The starting design is an 84-residue helical minibinder aimed at the copper chaperone CopZ, and modelling finds no reliable way to seat it on that target.

Target sequence: MTAETDTPQTTDSCCSPAGSCHGGAADVRIEPTAQTTAVYEVKGMTCGHCEGAVSSEIAEIAGVTSVEAVAATGQVTVTSEAPLTEEAVRAAVDEAGYELVGRTA

Starting binder: PSMIELLIAMIHENVRRVRREVAATGSARAARKLARLRPLLKRAKRLLAEVREAARRGASAAERRRHQRLIREIDREHMRIINN

The two are predicted to dock like this:
């Protein structure tokens, strides 16, 4: 009974040959490439090679897809598949030899 | 880039290389190098901050010479770590 069971997705299997094991959005396509962009301020970046060092360490964080470090402004824009922890970004910036001031956006 | 900035870049590159060696091989020798390189990079970073602050104040020639000496000390320790 119950309306939730008469639409042939009941107790037999959510893994039927049609591949419809999803609970309530079986026909909805999920965007697998959702991205998050964050902007950080980094102290001490005064030349072009420091941009490369910061970018390289941040790019090693799992899920990061792009990094743009701009020494002239001290801003680092990070795009990732999931939100990054501030601790991970801070560790990466510190490993490169600079200091994370914080997130500005 | 200044001499201390170049030195920091070289130390950082070696931190990354040795870090990967530890991950790939588990070498105790590589792990000891990494344990020495990380504090050295922090020392170099602190010295860079001091150099920049002194430049803002208009560092004396004596202060600049002392900074150069400290940079050379870091460079020598860096080479000792890498070569052993």
């Amino acid at each position: 009974m119950t309306a939730e069971t008469d639409t042939p997705q009941t107790t037999d299997s959510c893994c039927s040959p049609a591949g419809s094991c999803h609970g309530g959005a079986a026909d909805v396509r999920i965007e697998p490439t959702a991205q998050t962009t964050a902007v950080y301020e980094v102290k001490g970046m005064t030349c072009g090679h420091c941009e490369g060092a910061v970018s390289s360490e941040i790019a090693e964080i799992a899920g990061v897809t792009s990094v743009e470090a701009v020494a002239a402004t001290g801003q680092v824009t990070v795009t990732s598949e999931a939100p990054l922890t501030e601790e991970a970004v801070r560790a990466a910036v510190d490993e490169a030899g600079y200091e994370l001031v914080g997130r500005t956006a | 880039p200044s001499m201390i900035e170049l030195l920091i870049a070289m130390i950082h590159e070696n931190v990354r290389r040795v870090r990967r060696e530890v991950a790939a091989t588990g070498s105790a020798r590589a792990a000891r190098k990494l344990a020495r390189l990380r504090p050295l990079l922090k020392r170099a970073k602190r010295l860079l901050a001091e150099v920049r602050e002194a430049a803002r104040r208009g560092a004396s020639a004596a202060e600049r010479r002392r900074h150069q000496r400290l940079i050379r000390e870091i460079d020598r320790e860096h080479m000792r770590i890498i070569n052993n």

All structures here, and all verdicts on whether binding strengthens, weakens or holds, are computed rather than measured. Residues belong to the binder unless assigned to CopZ or the target.

## Mutant 1

What do I8A in helix 1 and L48M and R52A in helix 2 do to the starting design?

Prediction: Computed affinity rises sharply, and this mutant becomes the current lead. A defined pose appears, with M48 against target Y98. Neither alanine makes a lasting contact, so removing bulk may help the helices settle, though the three effects cannot be separated.

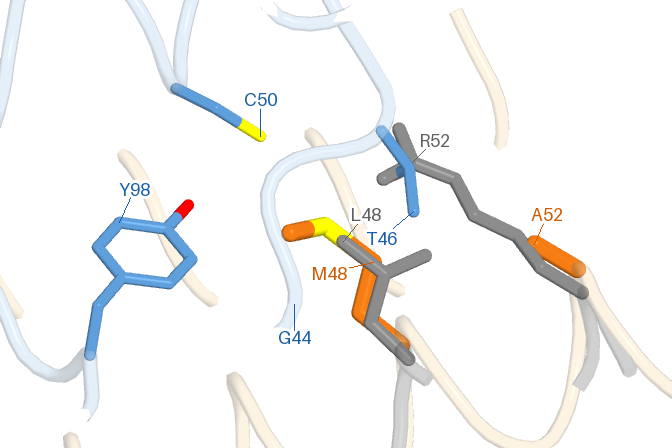
R52A and L48M near target G44, T46, C50 and Y98, with the old binder overlaid on the new pose (old side chains gray, new orange, target blue). Dashes in these pictures mark polar contacts in a single prediction; the text follows the consensus of the predictions, so the two can differ.

## Mutant 2

How does the current lead respond to R16H and K42Y?

Prediction: It scores far lower and loses its defined pose. R16 on helix 1 forms salt bridges with target E57 and E60, and K42 on helix 2 with target D94. Largely neutral rings probably cannot replace those charges.

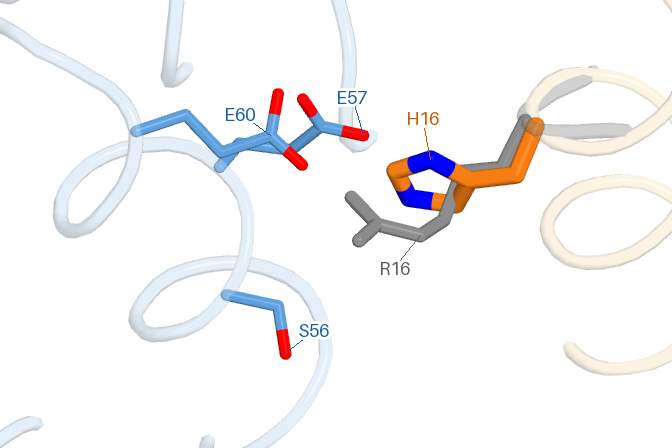
R16H overlaid on the lead's pose, beside target S56, E57 and E60.

## Mutant 3

What follows from R16A with A52I?

Prediction: Modelled affinity falls steeply, and placement becomes uncertain. Alanine cannot bridge to target E57 and E60 as R16 does. A52 has no stable contact to lose, leaving isoleucine's role unclear.

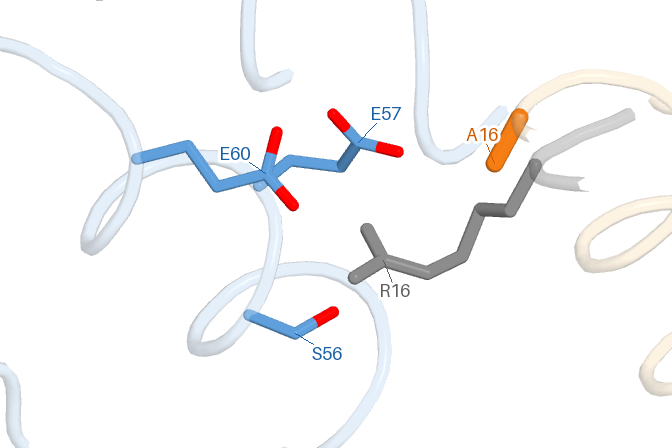
R16A with target S56, E57 and E60.

## Mutant 4

Where do K42S and A49N, both in helix 2, rank?

Prediction: This mutant scores below the current lead. A49 only grazes target T46, whereas N49 rests against target G44. That apparently fails to offset serine's loss of the salt bridge to target D94.

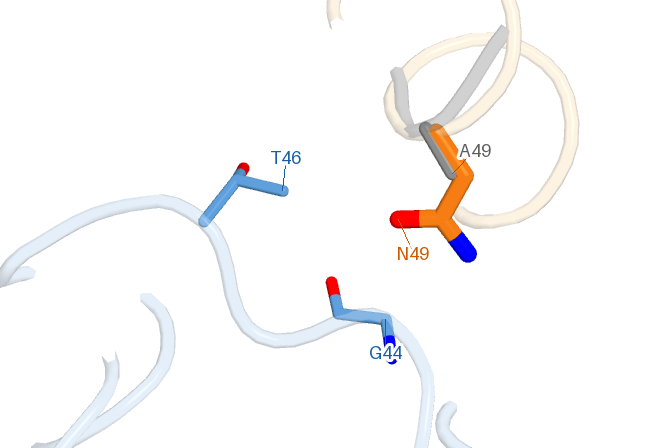
A49N near target G44 and T46, with the old binder overlaid on the new pose.

## Mutant 5

What happens with H12R, R19K and L41K?

Prediction: They are predicted to impair binding severely, leaving no dependable pose. In the lead, H12 hydrogen-bonds to target E57, R19 pairs with target E57, E60 and E95, and L41 covers target A96 and G97. Extra positive charge alone seems insufficient, even beside an acidic surface.

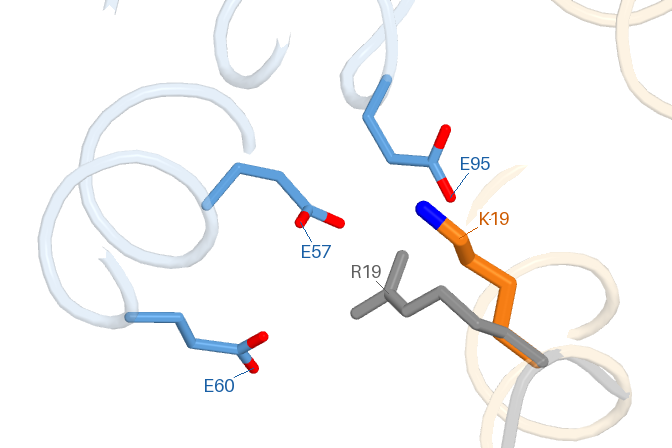
R19K overlaid on the lead's pose, among target E57, E60 and E95.

## Mutant 6

How do V15R and R19Y in helix 1 fare?

Prediction: The pair is far inferior by the score, with no settled placement. Tyrosine removes the charge that R19 offers the target's glutamates. An arginine at 15, where valine merely brushes target E95, does not rescue the design.

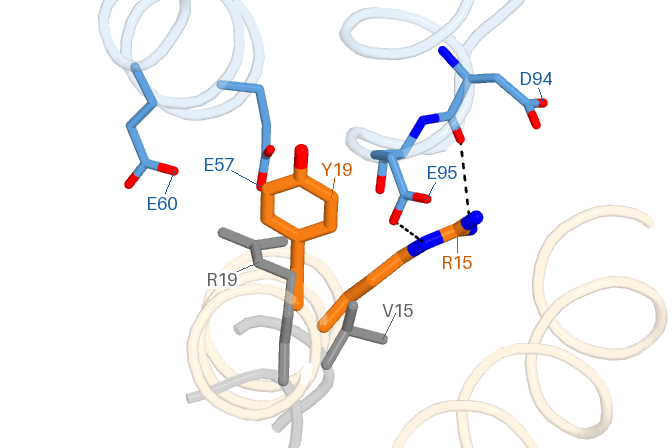
V15R and R19Y with target E57, E60, D94 and E95.

## Mutant 7

What is the effect of E5V in helix 1 and R38V in helix 2?

Prediction: Expected affinity falls. V5 loses E5's contact with target C47, and V38 touches target D94 and E95 without arginine's salt bridge to the latter. These losses seem to outweigh a new H12 hydrogen bond to the target's E95 backbone and K42 packing against target G97.

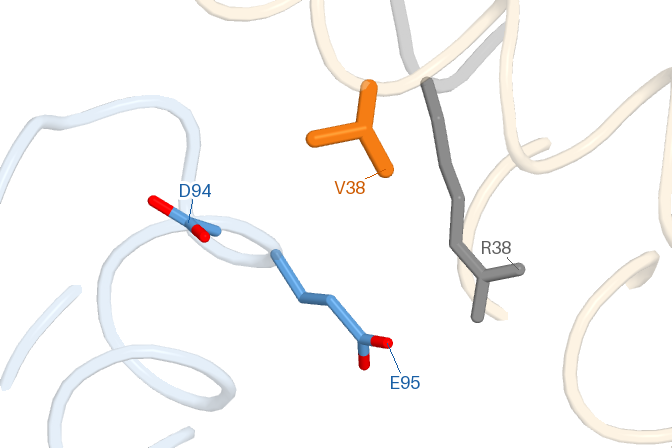
R38V beside target D94 and E95.

## Mutant 8

Does combining R16H with K45E help or hurt?

Prediction: The mutant scores far below the current lead and cannot be placed reliably. Besides removing R16's salt bridges, it replaces K45, which lies against target G97 and Y98 and hydrogen-bonds to the tyrosine. Glutamate there may be repelled by the generally acidic site.

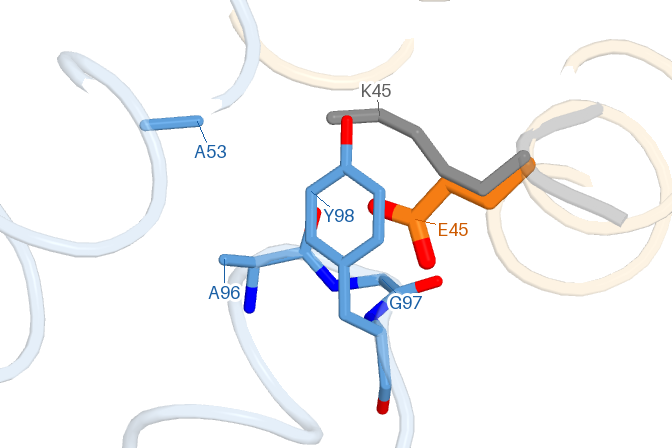
K45E overlaid on the lead's pose, near target A96, G97 and Y98.

## Mutant 9

What about R20S and R38E?

Prediction: Computed affinity drops sharply, and the pose is unresolved. R20 on helix 1 has no regular partner, so the likelier cause is charge reversal at 38, turning attraction to target E95 into repulsion.

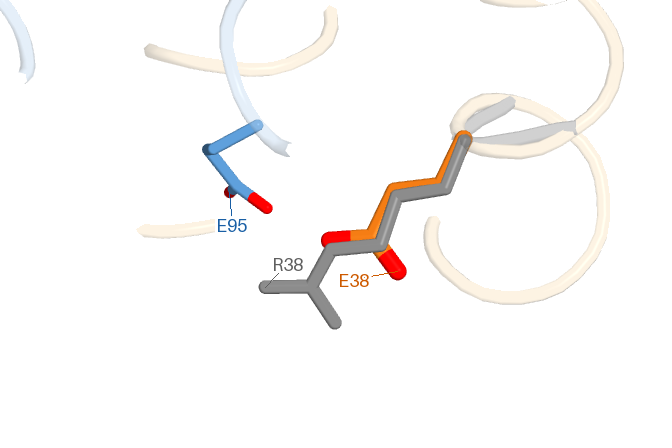
R38E overlaid on the lead's pose, next to target E95.

## Mutant 10

How do R16T and R20N compare with the current lead?

Prediction: They score far below it, without a clear pose. Helix 1 loses two positive charges, and threonine, though polar, is probably too short to reach R16's partners, target E57 and E60.

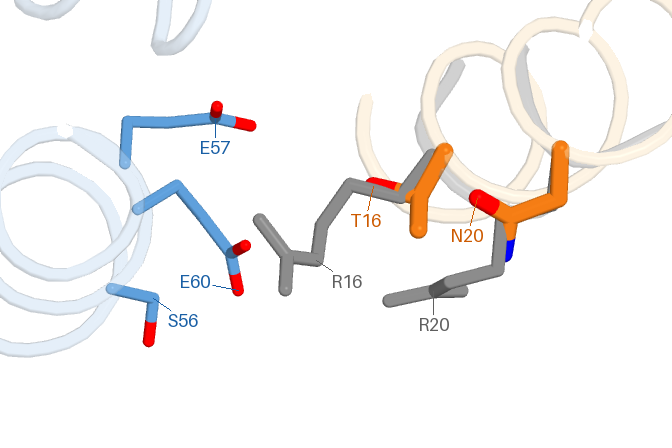
R16T and R20N with target S56, E57 and E60.

## Mutant 11

What results from E5Y, R16D and K45L?

Prediction: Binding is predicted to be greatly impaired, and no convincing pose emerges. Aspartate would face the like charges of target E57 and E60. Leucine also cannot make K45's hydrogen bond to target Y98, and tyrosine adds bulk where E5 meets target C47, so blame may be shared.

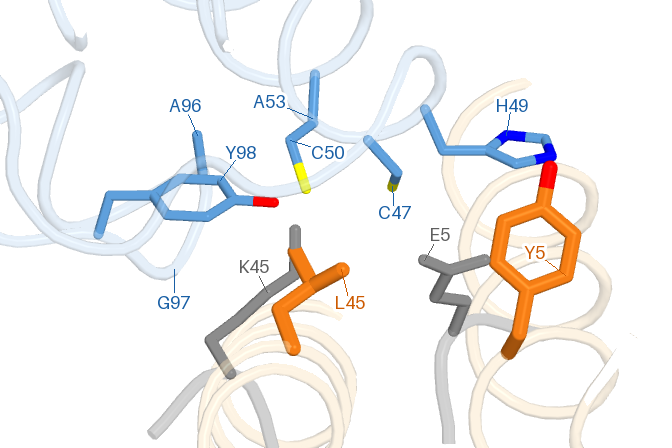
K45L and E5Y with target residues including C47, H49, G97 and Y98.

## Mutant 12

Where do R19G, A49K and A52R leave the design?

Prediction: It is much inferior by the score, its placement undetermined. Glycine erases R19's salt bridges and may loosen helix 1. The long side chains at 49 and 52 could also crowd the target loop around T46.

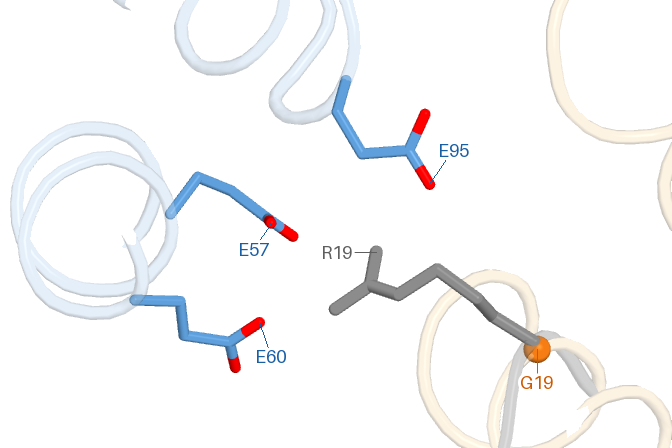
R19G overlaid on the lead's pose, near target E57, E60 and E95.

## Mutant 13

What do K45V and M48Q in helix 2 bring?

Prediction: This mutant is far superior by the score and becomes the current lead. V45 keeps the packing against target G97 and Y98, while the hydrogen bond to that tyrosine passes from K45 to Q48, where methionine only packed. A compact hydrophobic residue with a polar neighbour may suit this loop better. Meanwhile, K42 gains a hydrogen bond to the target's D94 backbone, and H12 leaves target A96.

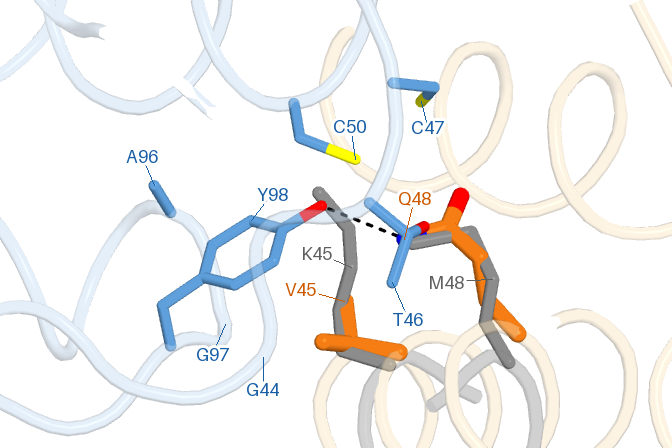
K45V and M48Q with target residues including T46, C47, G97 and Y98.

## Mutant 14

How does this lead take H12Y, V45L and A49S?

Prediction: Modelled affinity falls. Y12 keeps histidine's contacts and adds a hydrogen bond to the target's A53 backbone, L45 keeps valine's partners, and S49 skims target G44 and T46. The cost may lie elsewhere: P1 leaves target H49, L41 leaves target A96, and K42 trades its backbone bond for a salt bridge to target D94 and contact with target G97.

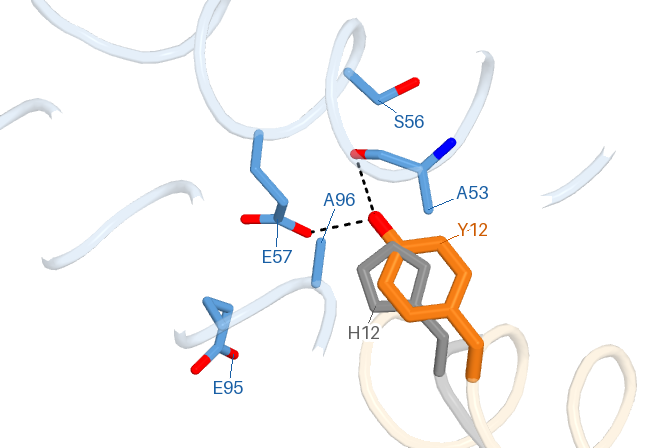
H12Y near target A53, S56 and E57.

## Mutant 15

What comes of L41R, Q48F and A52L along helix 2?

Prediction: The result scores far below the current lead. R41 gains a salt bridge and a backbone hydrogen bond with target E95 but leaves target G97. F48 meets target C47 instead of bonding to target Y98, while L52, like alanine, touches target T46. H12 and K42 also lose their hydrogen bonds, suggesting that the larger side chains disturb the fit.

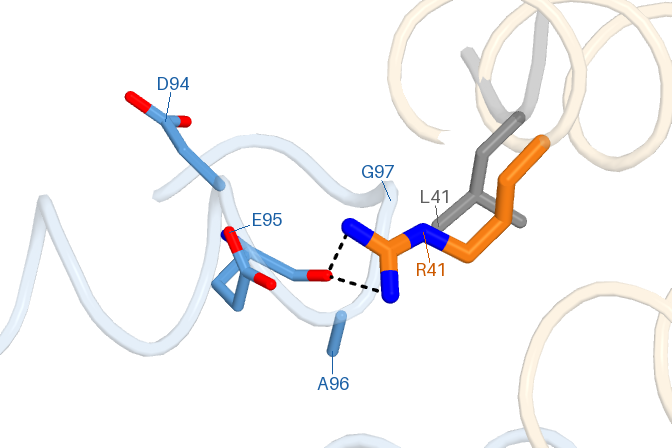
L41R with target D94, E95, A96 and G97.

## Mutant 16

How do R16Q and L41K perform?

Prediction: Expected affinity falls steeply, and no trustworthy pose remains. Glutamine lacks the charge to pair with target E57 and E60, and lysine brings a charge to leucine's nonpolar spot on target A96 and G97.

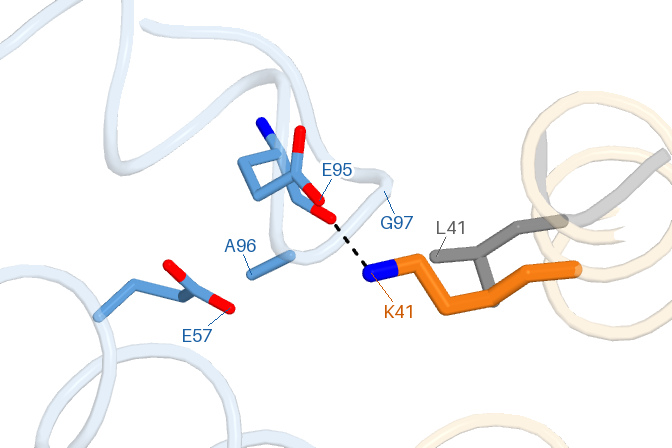
L41K with target E57, E95, A96 and G97.

## Mutant 17

What changes with A9E and R19K in helix 1?

Prediction: The edits are predicted to impair binding. Unlike alanine, E9 reaches target H49 and hydrogen-bonds to it, and K42 gains a salt bridge to target D94. However, K19 bridges only to target E57 and E95, perhaps because lysine lacks the broad tip that lets arginine engage target E60 too.

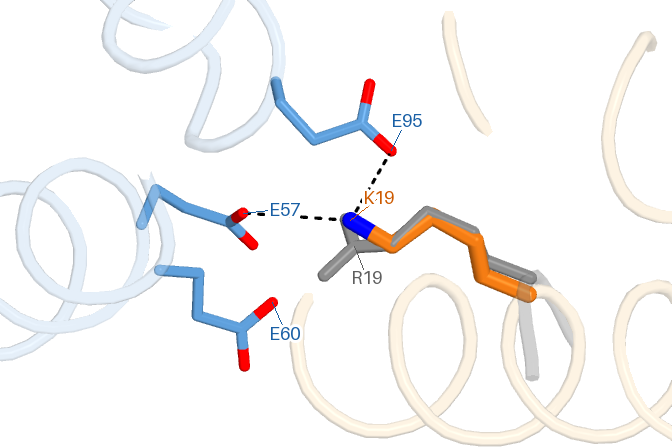
R19K among target E57, E60 and E95.

## Mutant 18

What if R19K accompanies V45I and H67Q?

Prediction: This mutant is inferior by the score. K19 again misses target E60. I45 keeps valine's partners, but its extra bulk may shift helix 2, as Q48 loses its bond to target Y98 and A52 leaves target T46. Position 67 in helix 3 makes no lasting contact either way.

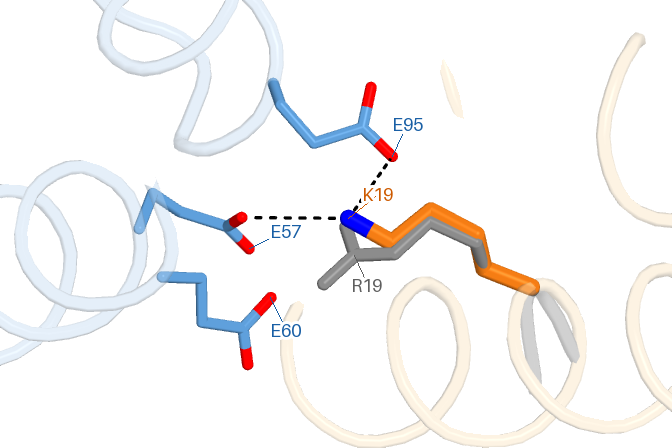
R19K beside target E57, E60 and E95.

## Mutant 19

Where do P1L, R19Y and K42R rank?

Prediction: They score far below the current lead and yield no reliable pose. Losing R19's salt bridges is a plausible cause, although P1's contact with target H49 and K42's bond to the target's D94 backbone are also at stake.

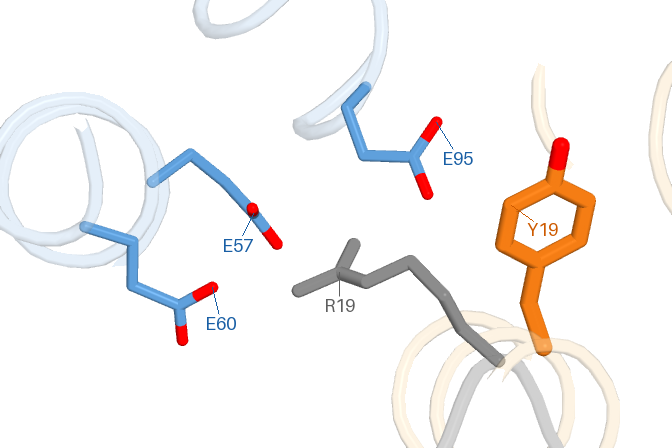
R19Y overlaid on the lead's pose, near target E57, E60 and E95.

## What CopZ wants from a binder

The best design is mutant 13, carrying I8A, K45V, L48Q and R52A relative to the start. It scores far above the start and has a confidently modelled interface.

Its sequence: PSMIELLAAMIHENVRRVRREVAATGSARAARKLARLRPLLKRAVRLQAEVAEAARRGASAAERRRHQRLIREIDREHMRIINN

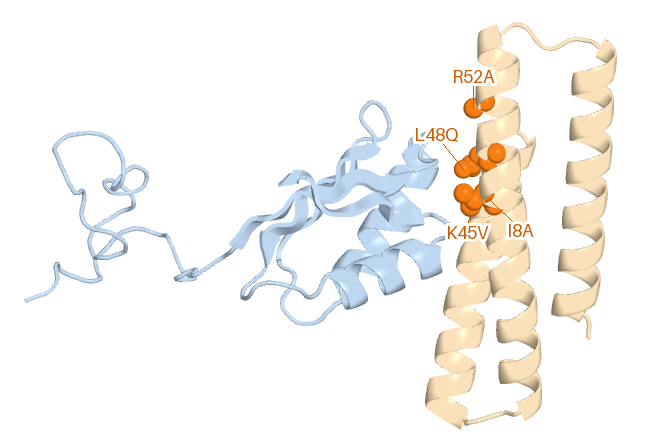
The final complex, with CopZ pale blue, the binder pale orange and side chains that differ from the start as orange spheres.

The predictions favor arginines at 16, 19 and 38, facing the acidic patch of target E57, E60 and E95, supported by hydrogen bonds from H12 to target E57 and from K42 to the target's D94 backbone. Against target A96, G97 and Y98, they favor hydrophobic L41 and compact V45, with Q48 supplying a hydrogen bond. P1, E5 and a small A52 complete the interface at target H49, C47 and T46, respectively.

Because every mutant combines edits, these preferences are inferences. They argue against removing or reversing the interface arginines' charges, substituting even lysine at 19, putting a charge at 41, or enlarging the side chains at 45, 49 and 52.